# Antibody substitutions against small ribosomal subunit protein uS8

Target, small ribosomal subunit protein uS8: MINDIISDSLTRIRNAGMRKLETTKLLHSKVVEALVGIFQAKGYIESFNVIEEDKKKFINVVLKYDEKGKSVINELKRISKPGRRVYKGKDEIKRFKNGYGTIVVSTSHGVLANDEAYKAGVGGEILCTIW

Starting antibody Fv, numbered sequentially along each chain: VH: DVQLQESGPSLVKPSQTLSLTCSVTGDSSKARQLSWIRKFPGNRLEYMGYVLRQGVAYYNPSLKSRISITRDTSKNQYYLDLNSVTTEDTATYYCANLNGSYWGQGTLVTVSA VL: DIVLTQSPATLSVTPGNSVSLSCRASQSVSNYLHWYQQKSHESPRLLIKFASTLESGIPSRFSGSGSGTDFTLSINSVETEDFGMYFCQQIRSLPYTFGGGTKLEIK

Predicted complex (target, then binder):
């Protein structure tokens, strides 16, 4: 039983990058799909796709590495957890790592990167950070 | 900048294997994962599959028993093999990097007796 | 497979006017949709990624909108170099699929 599907997904991505795997498979959910979509758009993964195996949905993530074979993800950190939720207003999410990193925020407008959430004038639950 | 160029025969007989090469020149770091796409007469595009940096491949189920996509990193070349072709495989074949930002010029392959 | 239906099949326009091209998916693809242009005797050219993000080097007269199942490519003040085929592609689920295309031609 997975109690925190976001934490599980982040751990799988982190471990796959440390092992220099080409792909990793995540359990599917709408929130995890939105999260990896932001990772792709911000250049932290090459791509992802929804796949179906034995009538169950998964997310296939294609990991991204630099010229020297090092993962492009420096740190991937779960922030809000089921037992300890973390919320921030729009003015608290404007920048991360001097603009080099991304905060993934669950908002009334959906799951957004911090720059998108700030532009939309919303804050929300801080799911994770990546840089 | 990166350039992709398809090469191979323009005419293949039915039941033979269609073999194409995609050569990557320039900044090859922008095309380490590579897709093959074909365009049929009548402007229908079909995604055939891809190969990733270390050789993991995906094949469209419509082609899975007939298709192989491989690579040679020392030559910056990517290969498409399509077995047992028929006239229905007549198309323009393209290679493209995985995210679709760079495409080759395409090569027309006609399958005819 | 996710079917993408593009309409209209052909769109005739006088240069200087604006147009909108439609792409409809048979099931939600969220924002995981790209738009390509293909002129005669050329390879496809990526215009819009992730429904609304303009690819580097593409003129600002191109824009994309939509999410879920309904998507629009808009060309503001069409120029003569814009005539050709336009394809949408979904990248949410394998196999990736393309629409049947819209031909943009001079009126």
């Amino acid at each position: 039983m997975i109690n925190d599907i976001i934490s599980d997904s982040l751990t799988r991505i982190r471990n796959a990058g440390m092992r220099k795997l080409e792909t990793t498979k995540l359990l599917h959910s709408k929130v995890v799909e939105a999260l990896v979509g932001i990772f792709q758009a911000k250049g932290y993964i090459e791509s992802f796709n929804v796949i179906e195996e034995d009538k169950k949905k998964f997310i296939n993530v294609v990991l991204k590495y630099d010229e020297k074979g090092k993962s492009v993800i420096n740190e991937l950190k779960r922030i809000s957890k089921p037992g300890r939720r973390v919320y921030k207003g729009k003015d608290e999410i404007k920048r991360f790592k001097n603009g080099y990193g991304t905060i993934v925020v669950s908002t009334s407008h959906g799951v957004l990167a911090n720059d998108e959430a700030y532009k939309a004038g919303v804050g929300g639950e801080i799911l994770c950070t990546i840089w | 900048d990166v350039q992709l160029q398809e090469s191979g025969p323009s005419l293949v007989k039915p039941s033979q294997t269609l073999s194409l090469t995609c050569s990557v020149t320039g900044d090859s770091s922008k095309a380490r994962q590579l897709s093959w796409i074909r365009k049929f007469p009548g402007n229908r595009l079909e995604y055939m599959g891809y190969v990733l940096r270390q050789g993991v491949a995906y094949y469209n189920p419509s082609l899975k028993s007939r298709i192989s996509i491989t690579r040679d990193t020392s030559k910056n070349q990517y290969y498409l093999d399509l077995n047992s072709v028929t006239t229905e495989d007549t198309a323009t074949y393209y290679c493209a990097n995985l995210n679709g930002s760079y495409w080759g010029q395409g090569t027309l392959v006609t399958v005819s007796a | 497979d996710i079917v993408l239906t593009q309409s209209p099949a052909t769109l005739s326009v006088t240069p200087g006017n604006s147009v909108s091209l439609s792409c409809r998916a048979s099931q939600s693809v969220s924002n995981y949709l790209h738009w390509y242009q293909q002129k005669s005797h050329e390879s496809p050219r990526l215009l819009i990624k992730f429904a609304s993000t303009l690819e580097s080097g593409i003129p600002s007269r191109f824009s994309g909108s939509g999410s879920g199942t309904d998507f629009t490519l808009s060309i503001n003040s069409v120029e003569t170099e814009d005539f050709g085929m336009y394809f949408c592609q979904q990248i949410r689920s394998l196999p990736y699929t393309f629409g049947g295309g819209t031909k943009l031609e001079i009126k």

All structures and binding effects here come from computation, not experiment.

## Heavy L52F/light S93D/L94Y

Problem: The starting design is the baseline until a mutant outperforms it. Heavy Leu52, in CDR-H2, packs against target Glu22 and Val62. In CDR-L3, light Ser93 grazes target Val50 and light Leu94 rests on target Asn49. True or false: heavy L52F/light S93D/L94Y would boost predicted affinity.

Solution: False; predicted affinity drops sharply, and no reliable pose emerges. The aromatic rings may crowd spaces that suit leucine, but no single substitution can be blamed.

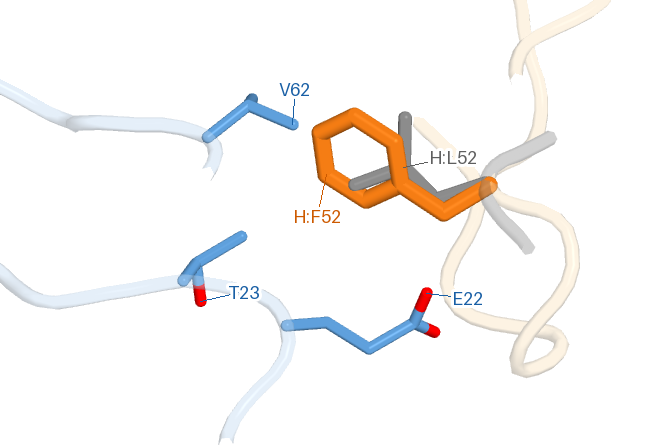
Heavy L52F on the baseline pose near target Glu22, Thr23 and Val62, with the old side chain gray, the new one orange and target residues blue. Only one of the repeated predictions is pictured each time, with dashes for its possible hydrogen bonds; some don't hold up in repeat predictions, and the text doesn't count them.

## Heavy D27E/G55A/light L94Y

Problem: Heavy Asp27, in CDR-H1, has no steady target contact. The heavy Gly55 backbone hydrogen-bonds to target Glu22, and light Leu94 touches target Asn49. Is heavy D27E/G55A/light L94Y a gain-of-affinity combination?

Solution: No, it greatly reduces predicted affinity and leaves placement uncertain. Glycine allows backbone angles that alanine disfavours, so CDR-H2 may be strained, though L94Y is also a suspect.

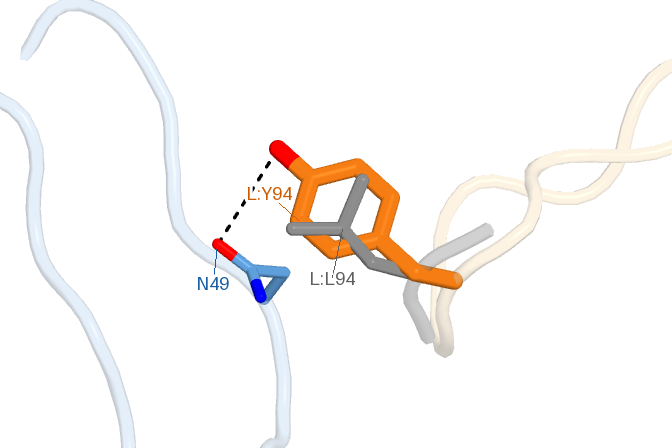
Light L94Y beside target Asn49.

## Heavy L52F/light R92D/Y96K

Problem: Heavy Leu52 touches target Glu22 and Val62. Light Arg92 forms a salt bridge with target Glu33, packs and pairs backbones with target Val50, and lies near the like-charged target Lys57. Light Tyr96 hydrogen-bonds to target Asn49. Is heavy L52F/light R92D/Y96K a worse binder than the baseline?

Solution: Yes, it is predicted to bind far worse, with no dependable pose. Aspartate could repel target Glu33, although the other substitutions may matter as much.

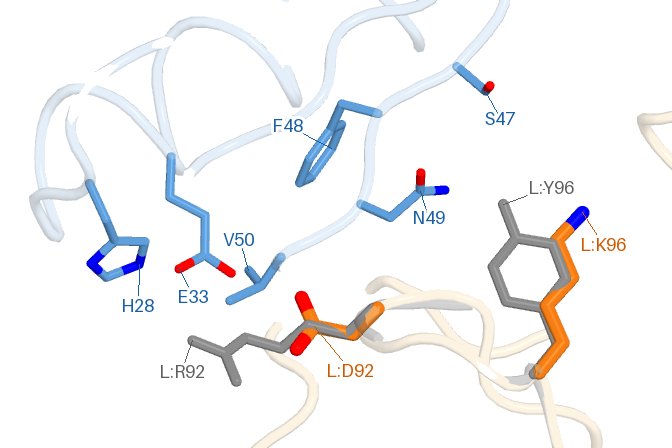
Light R92D/Y96K on the baseline pose, with target residues including Glu33, Asn49 and Val50.

## Heavy R32P/L52R/light L94N

Problem: Heavy Arg32 forms a salt bridge with target Glu67. Heavy Leu52 packs on target Glu22 and Val62, and light Leu94 on target Asn49. Predict the effect of heavy R32P/L52R/light L94N on complex formation.

Solution: Complex formation is predicted to be strongly disfavoured, and no clear binding mode appears. Proline cannot keep the salt bridge, and both leucines become polar; any of these changes could be costly.

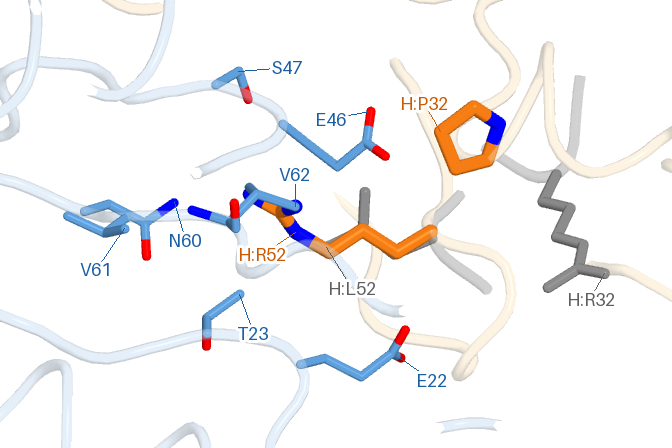
Heavy R32P/L52R on the baseline pose, with target residues including Glu22, Glu46 and Val62.

## Heavy D27R/Y50N/light F50H

Problem: Heavy Asp27 makes no lasting contact, and heavy Tyr50 brushes target Asn49 and Asn60. Light Phe50, in CDR-L2, packs against target Gln40. Does heavy D27R/Y50N/light F50H tighten or loosen the modelled complex?

Solution: It loosens the modelled complex greatly, leaving no trustworthy pose. Smaller, more polar replacements for two aromatics may weaken packing, both against the target and within the antibody.

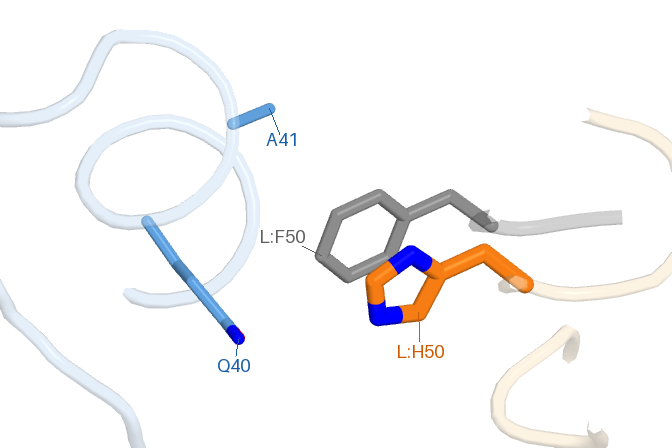
Light F50H near target Gln40 and Ala41.

## Heavy Y50V/light L94F/Y96W

Problem: All three sites adjoin target Asn49: heavy Tyr50 skims it, light Leu94 packs on it and light Tyr96 hydrogen-bonds to it. Tell me if heavy Y50V/light L94F/Y96W compromises binding.

Solution: Yes, predicted binding is severely compromised, and the antibody cannot be placed reliably. Tryptophan lacks tyrosine's hydroxyl, and larger side chains may fit poorly against this target strand.

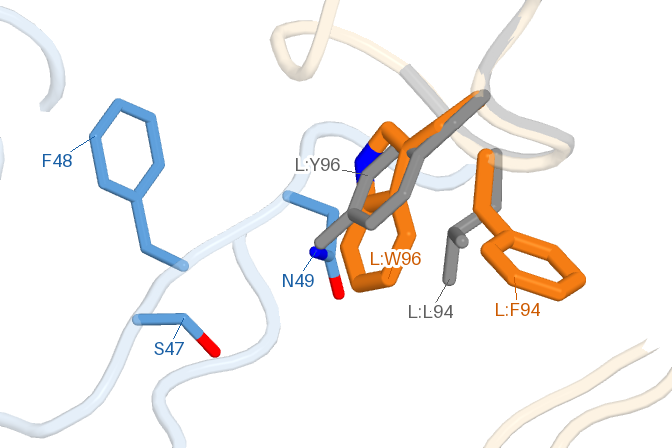
Light L94F/Y96W on the baseline pose beside target Ser47, Phe48 and Asn49.

## Heavy L52I/Q54K/light Y32V

Problem: Heavy Leu52 and Gln54 pack on target Glu22, which the Gln54 backbone also hydrogen-bonds. Light Tyr32, in CDR-L1, touches target Glu33, Gly37 and Phe48 and hydrogen-bonds to the Glu33 backbone. True or false: heavy L52I/Q54K/light Y32V would raise predicted affinity.

Solution: False; predicted affinity falls steeply, with no credible pose. Valine is probably too short to replace the tyrosine, but the heavy substitutions confound that reading.

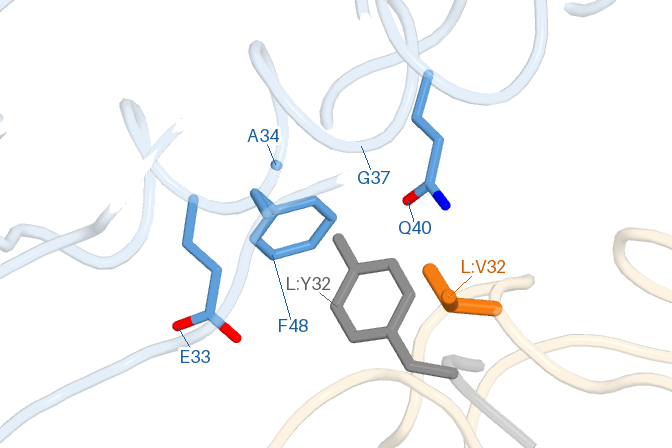
Light Y32V near target Glu33, Gly37 and Phe48.

## Light Y32L

Problem: Light Tyr32 spans the target helix, at Glu33 and Gly37, and the target strand at Phe48. Is light Y32L a gain-of-affinity substitution?

Solution: No, predicted affinity is much lower, and this substitution alone leaves the pose unresolved. Hydrophobicity seems insufficient here: leucine, like valine, lacks the flat ring and the hydrogen-bonding hydroxyl.

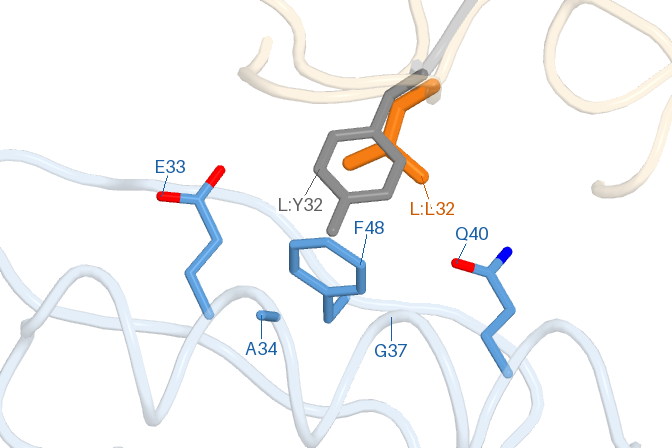
Light Y32L on the baseline pose near target Glu33, Gly37 and Phe48.

## Heavy S28L

Problem: Heavy Ser28, in CDR-H1, has no steady target contact. Is heavy S28L a worse binder than the baseline?

Solution: No, it is predicted to bind far better and becomes the baseline. Leu28 makes no steady contact either, but its neighbours change partners. Heavy Ser29 now packs on target Glu67, heavy Gln33 hydrogen-bonds to target Glu22, and heavy Arg32 trades its salt bridge for a hydrogen bond to the target Asp66 backbone. Heavy Gly55 and Val56 lose their backbone bonds to target Glu22. Leucine may reshape the loop, though these contacts do not clearly explain the gain.

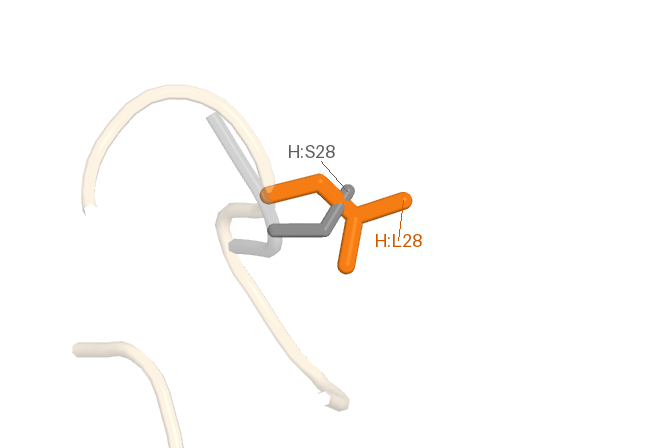
Heavy S28L, with the old binder laid onto the new pose and no target residue close enough to draw.

## Light S93M

Problem: In the new baseline, light Ser93 has no consistent target contact. Predict the effect of light S93M on complex formation.

Solution: Complex formation is predicted to be disfavoured, so the baseline stays. Met93 packs on target Val50, and light Arg92 regains packing and backbone pairing there. However, heavy Arg32 loses its bond to target Asp66, and heavy Gln33 loses contact with target Glu22 and Val62. The heavy-chain losses may outweigh the local gain.

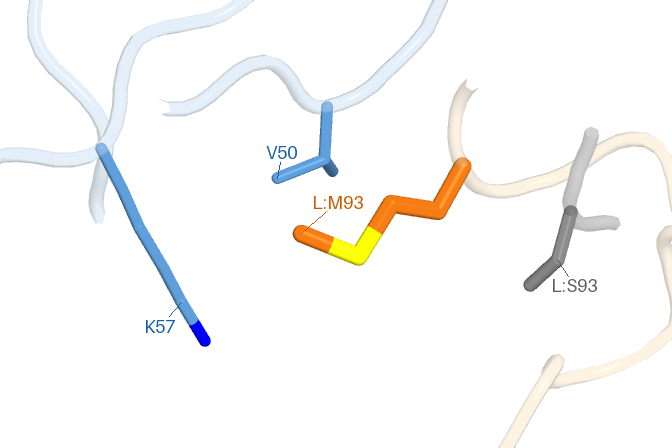
Light S93M near target Val50 and Lys57.

## Heavy D27F/S29G/L52I

Problem: Heavy Asp27 and Ser29 now touch target Glu67, with Asp27 bringing a like charge close. Heavy Leu52 still packs on target Glu22 and Val62. Does heavy D27F/S29G/L52I tighten or loosen the modelled complex?

Solution: It loosens the modelled complex drastically, and no convincing pose remains. Any relief of charge repulsion may be outweighed by glycine's flexibility or isoleucine's different branching.

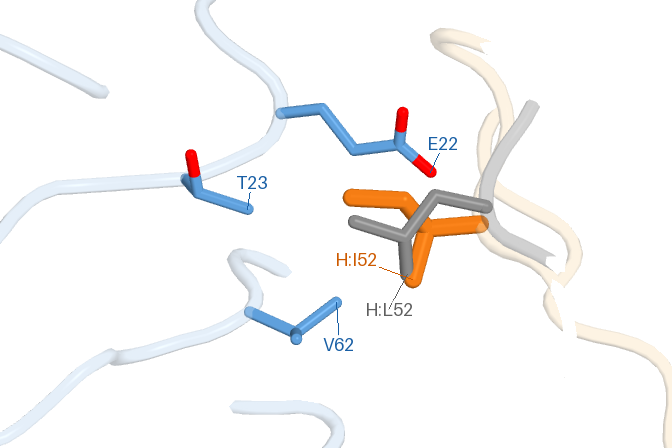
Heavy L52I on the baseline pose near target Glu22, Thr23 and Val62.

## Heavy R53H/V56K/light S93M

Problem: The heavy Arg53 backbone hydrogen-bonds to target Glu22, while heavy Val56 and light Ser93 lack steady contacts. Tell me if heavy R53H/V56K/light S93M compromises binding.

Solution: It doesn't; predicted binding strengthens, and all three substitutions enter the baseline. His53 keeps the backbone bond, Lys56 makes no steady contact, and Met93 packs on target Val50. Heavy Leu52 reaches target Thr23 and light Tyr32 re-engages target Glu33, while hydrogen bonds from heavy Arg32 and light Tyr96 disappear. Since S93M alone is unfavourable, the gain presumably depends on one or both heavy substitutions.

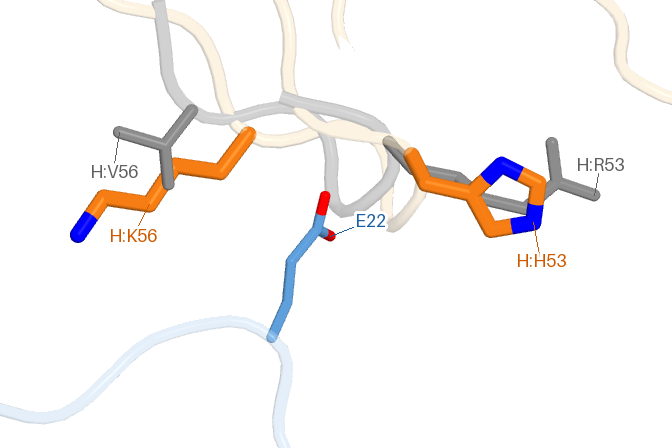
Heavy R53H/V56K near target Glu22.

## Heavy L34W/Q54R/light R92Y

Problem: Heavy Leu34 has no steady target contact, and heavy Gln54 packs and backbone-bonds with target Glu22. Light Arg92 engages target Glu33 and Val50, close to target Lys57. True or false: heavy L34W/Q54R/light R92Y would boost predicted affinity.

Solution: True, predicted affinity rises, and this mutant becomes the baseline. Trp34 makes no steady contact. Arg54 retains the Glu22 contacts, hydrogen-bonds to the target Lys20 backbone and packs on target Tyr65. Tyr92 hydrogen-bonds and packs with target Glu33 and keeps the Val50 contacts, without placing a charge near Lys57.

Heavy Gly55 and Lys56 gain backbone bonds to target Glu22, while heavy Ser29 and Gln33 lose some contacts. Arginine's reach and tyrosine's neutrality plausibly help, but neither is tested alone.

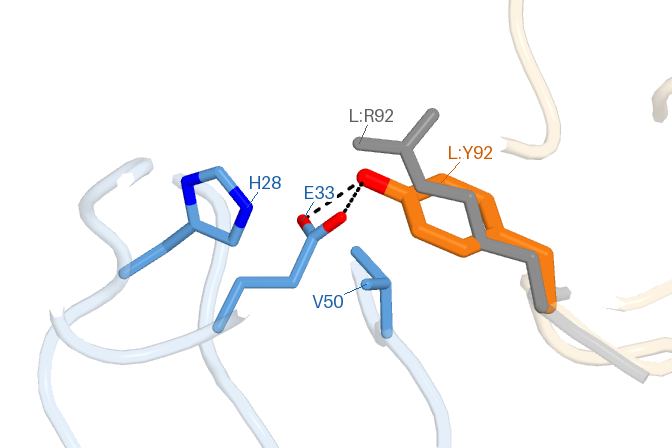
Light R92Y near target His28, Glu33 and Val50.

## Heavy R32N

Problem: Heavy Arg32 now only grazes target Tyr65, Asp66 and Glu67. Is heavy R32N a gain-of-affinity substitution?

Solution: No, predicted affinity is essentially unchanged, and the baseline stays. Asn32 makes no steady contact, suggesting that arginine contributes little by this stage.

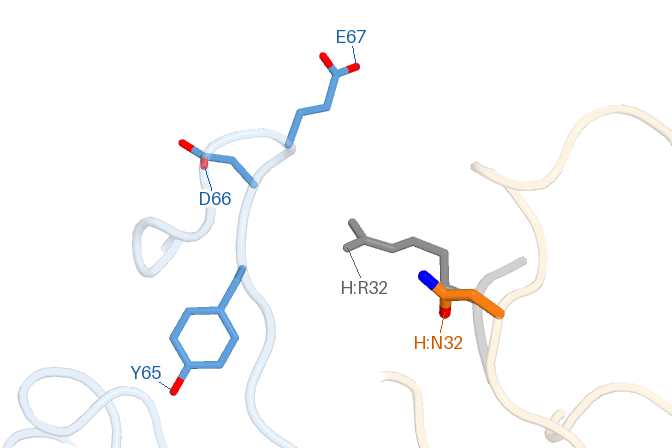
Heavy R32N near target Tyr65, Asp66 and Glu67.

## What the predictions favour

The best design carries heavy S28L/L34W/R53H/Q54R/V56K and light R92Y/S93M. It has a confidently modelled interface and is predicted to bind far better than the start.

Final sequence: VH: DVQLQESGPSLVKPSQTLSLTCSVTGDLSKARQWSWIRKFPGNRLEYMGYVLHRGKAYYNPSLKSRISITRDTSKNQYYLDLNSVTTEDTATYYCANLNGSYWGQGTLVTVSA VL: DIVLTQSPATLSVTPGNSVSLSCRASQSVSNYLHWYQQKSHESPRLLIKFASTLESGIPSRFSGSGSGTDFTLSINSVETEDFGMYFCQQIYMLPYTFGGGTKLEIK

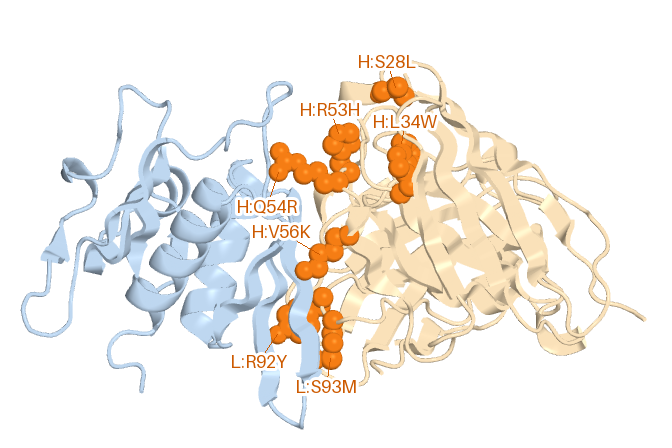
The final complex, with the target pale blue, the binder pale orange and substituted side chains as orange spheres.

The predictions favour a CDR-H2 whose backbone, from heavy 53 to 56, hydrogen-bonds to target Glu22. The best design keeps leucine at heavy 52 and glycine at 55, with long, basic side chains at 54 and 56 reaching neighbouring target residues. Leucine at heavy 28 appears to help indirectly.

On the light chain, they favour tyrosine at 32 against target Phe48, tyrosine at 92 by target Glu33 and Val50, and Leu94 and Tyr96 at target Asn49. Methionine at light 93 packs on target Val50 but is unfavourable when introduced alone.

The clearest thing to avoid is a small aliphatic residue at light 32. Replacing heavy Leu52, heavy Tyr50, light Leu94 or light Tyr96 also looks risky, although that evidence comes only from combined substitutions.